Student: The target is a RelE/StbE-family mRNA interferase toxin from Bacteroidota. Its site is mostly helical, with contributions from a loop and strands.

Target sequence: MGKYKLTFSSKFKKDFKKHQYNPKEVSALMDILGLLTDGGAQAIPDKFKAHKLLGNYKGLWECHVLPDLLLIWDQEDVPFKEIHLIRLGTHSQLFY

Starting antibody Fv: VH: QVQLQQPGAELVKPGASVKLSCKASGYTFDFGMMHWVKQRPGRGLEWIGRIDNDDGETKYNEKFKSKATLTVDKPSSTAYMQLSSLTSEDSAVYYCARREFLGFGLLDYWGQGTTVTVSS VL: QAVVTQESALTTSPGETVTLTCRSSTGAVTDDHFPNWVQEKPDHLFTGLIGGLNRRMPGVPARFSGSLIGNKAALTITGAQTEDEAIYFCALLYKEDWVFGGGTKLTVL

Folding the sequences together gives this model.
Amino acid sequence: MGKYKLTFSSKFKKDFKKHQYNPKEVSALMDILGLLTDGGAQAIPDKFKAHKLLGNYKGLWECHVLPDLLLIWDQEDVPFKEIHLIRLGTHSQLFY
Amino acid sequence: QVQLQQPGAELVKPGASVKLSCKASGYTFDFGMMHWVKQRPGRGLEWIGRIDNDDGETKYNEKFKSKATLTVDKPSSTAYMQLSSLTSEDSAVYYCARREFLGFGLLDYWGQGTTVTVSS
Amino acid sequence: QAVVTQESALTTSPGETVTLTCRSSTGAVTDDHFPNWVQEKPDHLFTGLIGGLNRRMPGVPARFSGSLIGNKAALTITGAQTEDEAIYFCALLYKEDWVFGGGTKLTVL
Repeated sequence: MGKYKLTFSSKFKKDFKKHQYNPKEVSALMDILGLLTDGGAQAIPDKFKAHKLLGNYKGLWECHVLPDLLLIWDQEDVPFKEIHLIRLGTHSQLFY
Repeated sequence: QVQLQQPGAELVKPGASVKLSCKASGYTFDFGMMHWVKQRPGRGLEWIGRIDNDDGETKYNEKFKSKATLTVDKPSSTAYMQLSSLTSEDSAVYYCARREFLGFGLLDYWGQGTTVTVSS
Repeated sequence: QAVVTQESALTTSPGETVTLTCRSSTGAVTDDHFPNWVQEKPDHLFTGLIGGLNRRMPGVPARFSGSLIGNKAALTITGAQTEDEAIYFCALLYKEDWVFGGGTKLTVL
């Protein structure tokens, strides 16, 4: 299977800075990013509840990195496998 | 391959200022942070501060807050540290070290260091 | 002001397991301190080995491992080799400030 190229938005960068010194959150995030690199949304185990979003984020993917830490990304499979990280945060941070 | 290039030596007079450079190559400069570290013989390593290469945000060790100023020049992929009001206490080897933005805080690649000698 | 303390020197032999420790003056070391380990070889050749407690940099030999032992961060070299003779620094994060230990000179005889 082809690997995905990861990029991230400036909003994702700002979101990550709020979490960068939390070792449990960083560890969980980096594990998920490894899975995304290897196989995209399809590589995410069911317990992380990967799914497509509606509303303001229609067409984007979300999963639960931790119970109240969400990752939102855009996934393109053609012409190249790419994942663009959009947001990272709690429900209230991302959906308020 | 990641490389951080620093000049080998700077000889400066007390009371003057010096601007040390750290030219990065082999990775996307804007996705990282640059840390600066001081080494004196027998004194180990002291963390001076770091700068986000993308937006210029800095954090300083309080001990160095009035001594060091960190900047970046994104087009040349170069980080700078200016040391002001030099005294003999500032004679040391100064390293730049890279930290990737996403990750566990590891200072994975280091420059070879610039030896600053403050002499009258 | 936090002080990070390491053994000043340790001696081991090729094939032996050696453990270097990193103690915080503020209390127990935890993964919140993001323990980092850096190797210095002659002529100021610094290389990052381990960050975030136990995360090995790509290309670092598997014989290097990071852990918490008691109240300290630890670097364990399982099956030391002669090229592992170096000075090893730990660094601990206190909020957003890094504090380095004094370094451990490892001799491999």

Tutor: The structures and binding effects here are computed, so treat them as plausible estimates rather than measurements. HC and LC mark the antibody's heavy and light chains, each numbered sequentially. Residues without a chain label are the target's.

Student: The first round makes HC D55G and HC F101Y. The aspartate pairs with K17, and the phenylalanine rests against F8, K13, F16 and K17. What happens?

Tutor: The design is a poorer predicted binder, so the start remains the parent, our best so far. Tyrosine hydrogen-bonds to K17 but leaves F8, while glycine gives up the salt bridge. Either loss could matter.

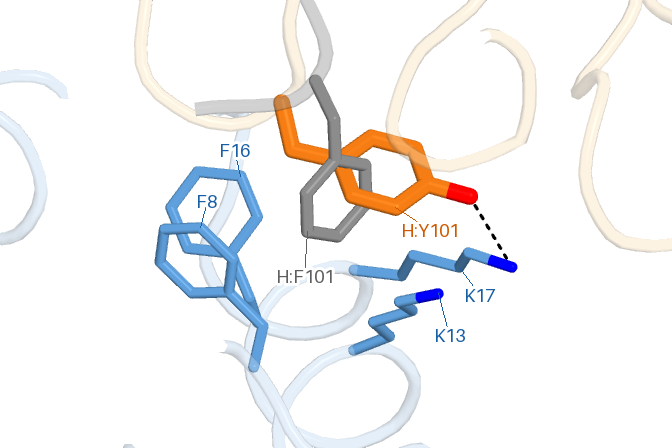
HC F101Y beside F8, K13, F16 and K17, with the old side chain gray, the new orange and target residues blue. The close-ups each come from a single predicted structure, whose polar contacts are dashed; a bond that most other predictions lack is treated as absent in the text.

Student: What about HC F101L at that same patch, with LC D31W against P23 and LC K95L at the fringe of Y21?

Tutor: Predicted binding is about unchanged, and the parent stays. HC L101 keeps F8, K13 and F16, and tryptophan still meets P23, suggesting that the packing largely survives.

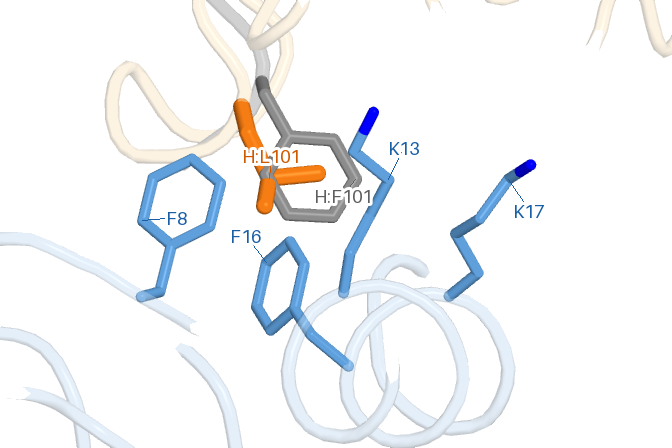
HC F101L with F8, K13, F16 and K17.

Student: And LC D32S with LC E96R? Those acidic residues lie against P23 and Y21, respectively.

Tutor: The prediction hardly moves, so neither is kept. Serine only grazes P23, while arginine still lies against Y21, a contact that may not depend on charge.

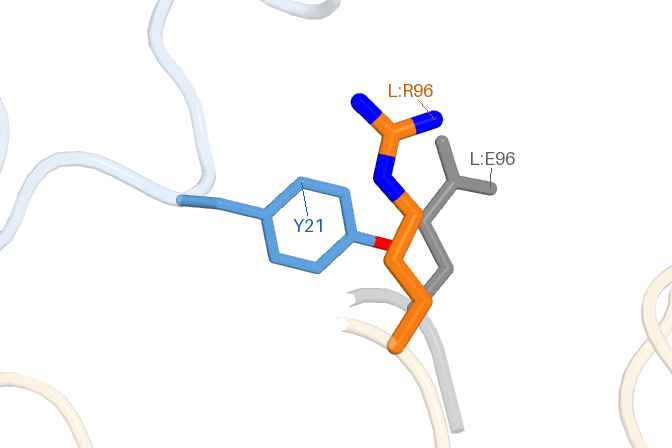
LC E96R beside Y21.

Student: LC L93 also contacts Y21. How does LC L93F fare?

Tutor: It is predicted to impair binding. The ring reaches Y21, but LC F34 loses N22, so perhaps the added bulk disturbs its neighbors.

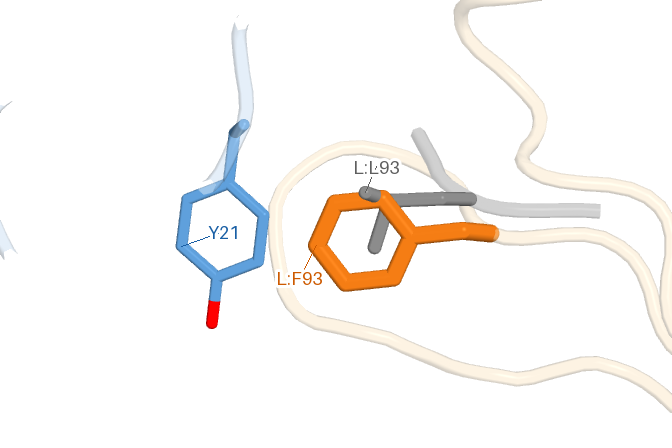
LC L93F beside Y21.

Student: HC G105 has no lasting target contact. What does HC G105P do?

Tutor: The modelled interface improves, and this becomes the parent. Proline settles against Y21 and may also stiffen CDR-H3. LC F34 loses N22 here too, so that loss alone is unlikely to explain the previous round.

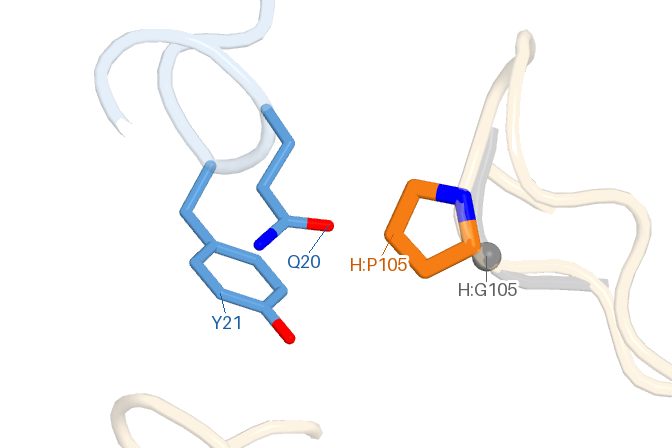
HC G105P near Q20 and Y21.

Student: Next come HC D30M, HC P105D and LC R55Q. The old residues respectively graze K13, press on Y21 and hydrogen-bond to S27.

Tutor: This version is predicted to bind more weakly. Despite a backbone hydrogen bond from HC M30 to K13 and new packing by LC L53, removing the proline's contact and the S27 bond probably costs too much.

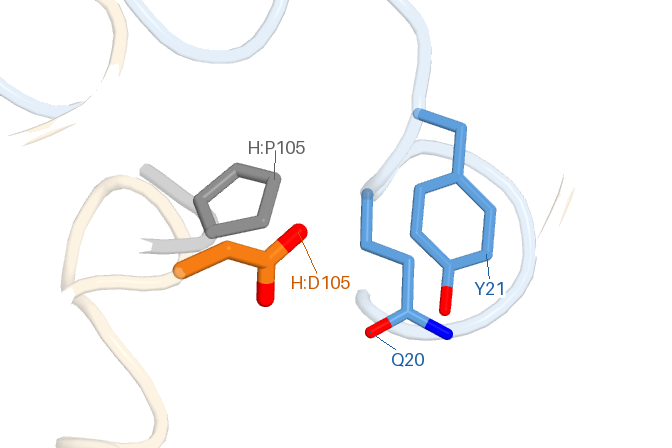
HC P105D near Q20 and Y21.

Student: HC F31 leans on F8, and HC R99 hydrogen-bonds to Q20 and Y21. What of HC F31Y with HC R99D?

Tutor: Modelled binding stays level, and the parent stands. Tyrosine retains F8, while aspartate loses both hydrogen bonds, hinting that they are dispensable.

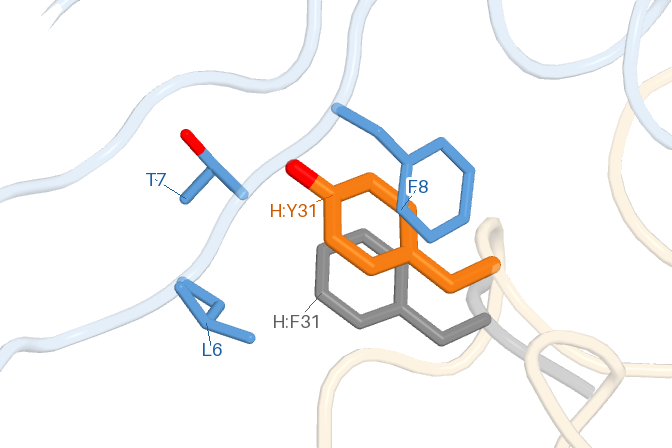
HC F31Y beside L6, T7 and F8.

Student: Consider HC F101V, LC F34V and LC K95R. The first ring spans F8, K13, F16 and K17, the second covers Y21 and P23, and the lysine skims Y21.

Tutor: The modelled interface deteriorates sharply. HC V101 reaches only F8 and K13, and neither new LC residue holds a contact. Valine seems too short to replace these rings, though the blame cannot be apportioned.

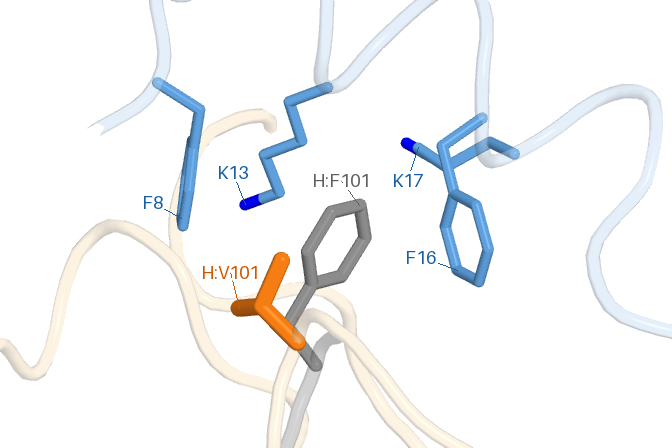
HC F101V with F8, K13, F16 and K17.

Student: How about HC D54N, where aspartate pairs with K13, plus LC K95G and LC E96R, which respectively skim and contact Y21?

Tutor: Weaker binding is predicted. Arginine keeps Y21, but neutral asparagine cannot form the salt bridge, and glycine, now out of contact, may loosen its loop.

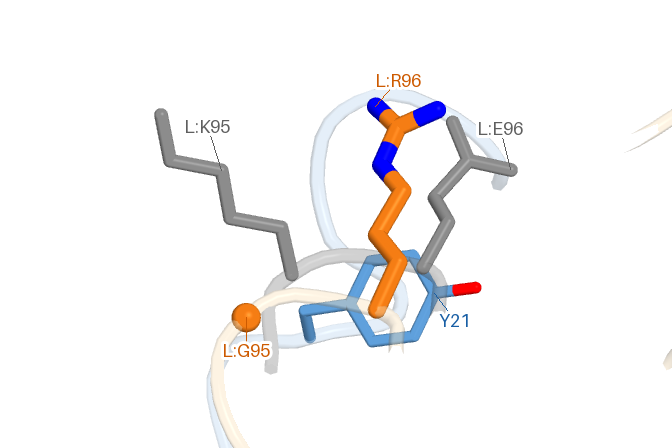
LC E96R and LC K95G near Y21.

Student: HC F104 lies across V26, S27 and M30. What follows from HC F104R?

Tutor: It gives a poorer predicted binder. Arginine hydrogen-bonds to S27, but the ring's packing disappears, as does the bond from LC R55 to S27. This largely nonpolar patch apparently prefers a hydrophobic partner.

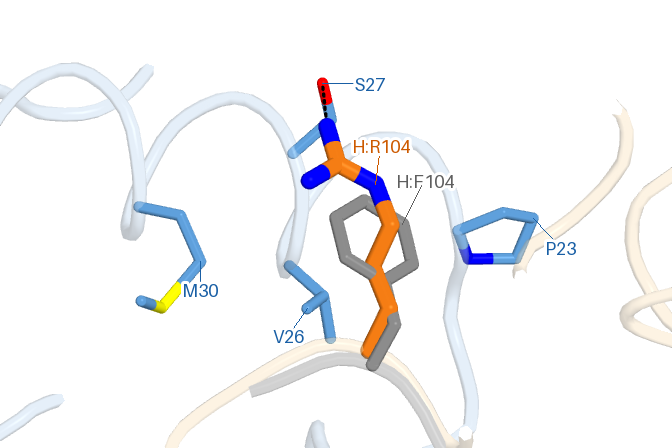
HC F104R with P23, V26, S27 and M30.

Student: Now HC D52F, HC L102Y and LC F34L. The aspartate bridges K13 and K17, the leucine nestles among F8, F12, F16, M30 and L33, and the phenylalanine covers Y21 and P23.

Tutor: Together they are predicted to impair binding severely. LC L34 keeps its contacts, but HC F52 trades the salt bridges for packing on K17, and HC Y102 retains only F8 and L33. Lost charge pairing and a poor pocket fit are both plausible causes.

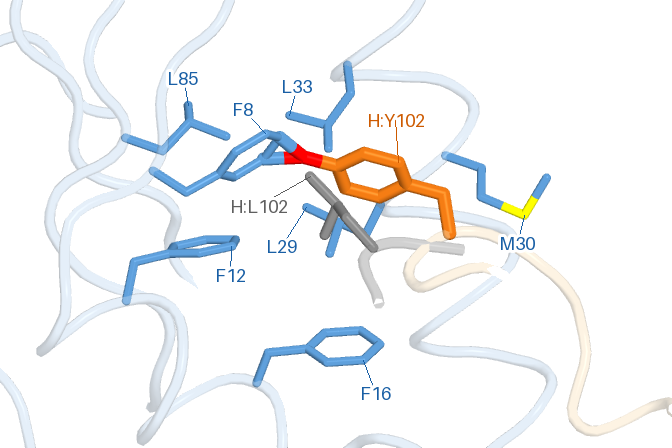
HC L102Y at the pocket including F8, F12, F16 and L33.

Student: What about LC D31N with LC F34V? Both old residues touch P23, and the ring also meets Y21.

Tutor: The modelled interface deteriorates. Asparagine merely brushes P23 and valine Y21, while LC D32 slips off P23. The hold on this region seems to loosen.

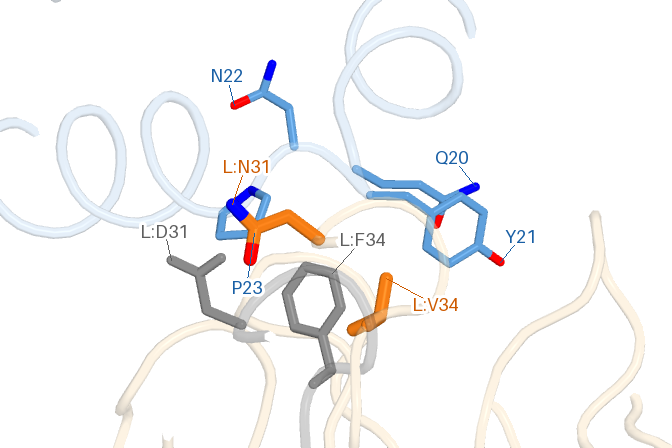
LC F34V and LC D31N near Q20, Y21, N22 and P23.

Student: HC M33 scarcely reaches Q20, and HC F101 still spans F8, K13, F16 and K17. How do HC M33Y and HC F101L fare?

Tutor: The pair is predicted to bind more tightly and joins the parent. Tyrosine hydrogen-bonds to Q20 and leucine preserves the ring's contacts, although HC E57 loses its K17 salt bridge. The new bond may be what helps, but neither mutation appears alone.

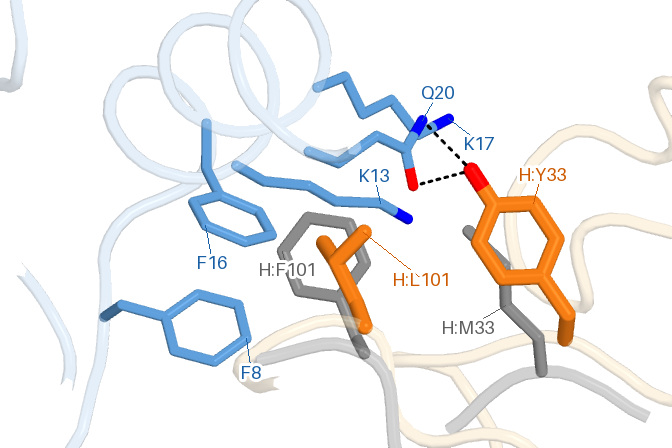
HC F101L and HC M33Y with F8, K13, F16, K17 and Q20.

Student: Then HC D30V, HC L102T and LC E96M? The old residues respectively graze K13, fill the pocket of F8, F12, F16 and L33, and contact Y21.

Tutor: That is a poorer predicted binder. Valine and methionine make much the same contacts as before, but threonine keeps only F8. It is probably too small and polar for the pocket.

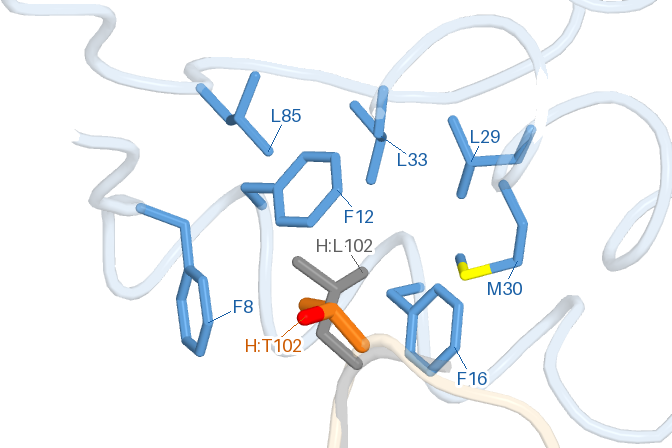
HC L102T at the pocket including F8, F12, F16 and L33.

Student: HC G103 lightly touches F16, V26 and M30, and LC E96 rests on Y21. What do HC G103M and LC E96Y bring?

Tutor: They are predicted to weaken binding. Tyrosine keeps Y21, methionine only brushes M30, and HC R99 and HC L101 lose some packing. The contacts offer no clear explanation.

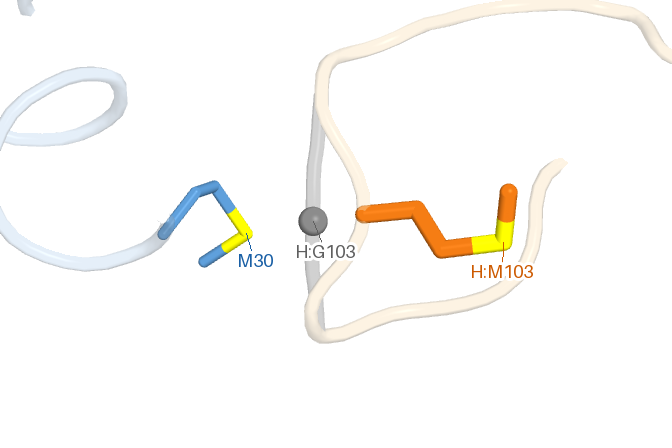
HC G103M beside M30.

Student: And HC R99Q, HC G103T and HC L106S? The arginine bonds to Q20 and Y21, the glycine skims F16, V26 and M30, and the leucine has no stable contact.

Tutor: This is a better predicted binder, and all three are kept. Threonine packs against M30, glutamine just grazes Q20, and serine stays out of contact. HC E57 regains K17, HC F31 meets K13, and LC L53 meets P23. These gains may outweigh the lost bonds, though no single mutation can take the credit.

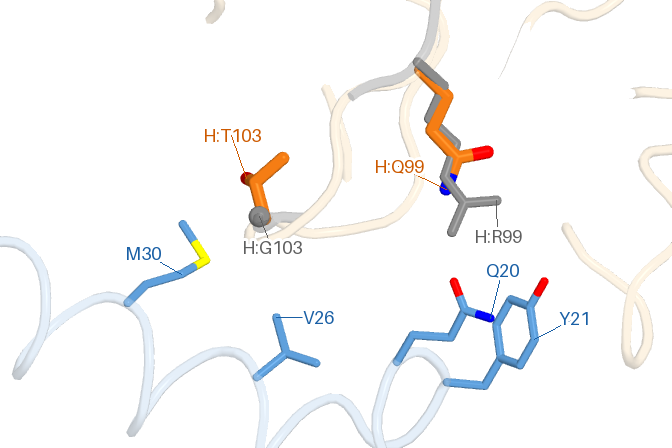
HC G103T and HC R99Q with Q20, Y21, V26 and M30.

Student: Which design is best overall?

Tutor: That one, predicted to bind far more tightly than the start, with a confidently modelled interface. It carries HC M33Y, HC R99Q, HC F101L, HC G103T, HC G105P and HC L106S.

Final sequence: VH: QVQLQQPGAELVKPGASVKLSCKASGYTFDFGYMHWVKQRPGRGLEWIGRIDNDDGETKYNEKFKSKATLTVDKPSSTAYMQLSSLTSEDSAVYYCARQELLTFPSLDYWGQGTTVTVSS VL: QAVVTQESALTTSPGETVTLTCRSSTGAVTDDHFPNWVQEKPDHLFTGLIGGLNRRMPGVPARFSGSLIGNKAALTITGAQTEDEAIYFCALLYKEDWVFGGGTKLTVL

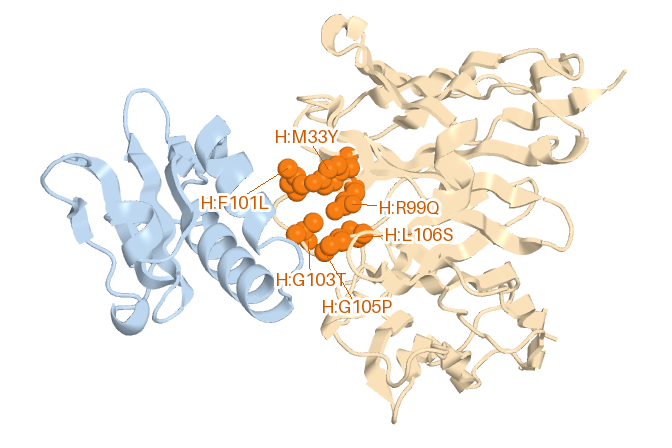
The final complex, with the target pale blue, the binder pale orange and changed side chains as orange spheres.

Student: So what does this target want from a binder?

Tutor: The predictions favor a hydrophobic CDR-H3 core: leucine at HC 102 in the aromatic pocket, leucine or phenylalanine at HC 101, and phenylalanine at HC 104 over V26 and M30. Beside it, they favor acidic residues at HC 52, 54 and 55 facing K13 and K17, with HC P105, LC F34 and LC L93 around Y21. HC Y33 at Q20 and HC T103 at M30 look useful, though only as parts of combinations.

They disfavor arginine at HC 104 and phenylalanine at LC 93. Combined mutations also argue against tyrosine or threonine at HC 102, valine at HC 101 or LC 34, and removing the acids that face the lysines.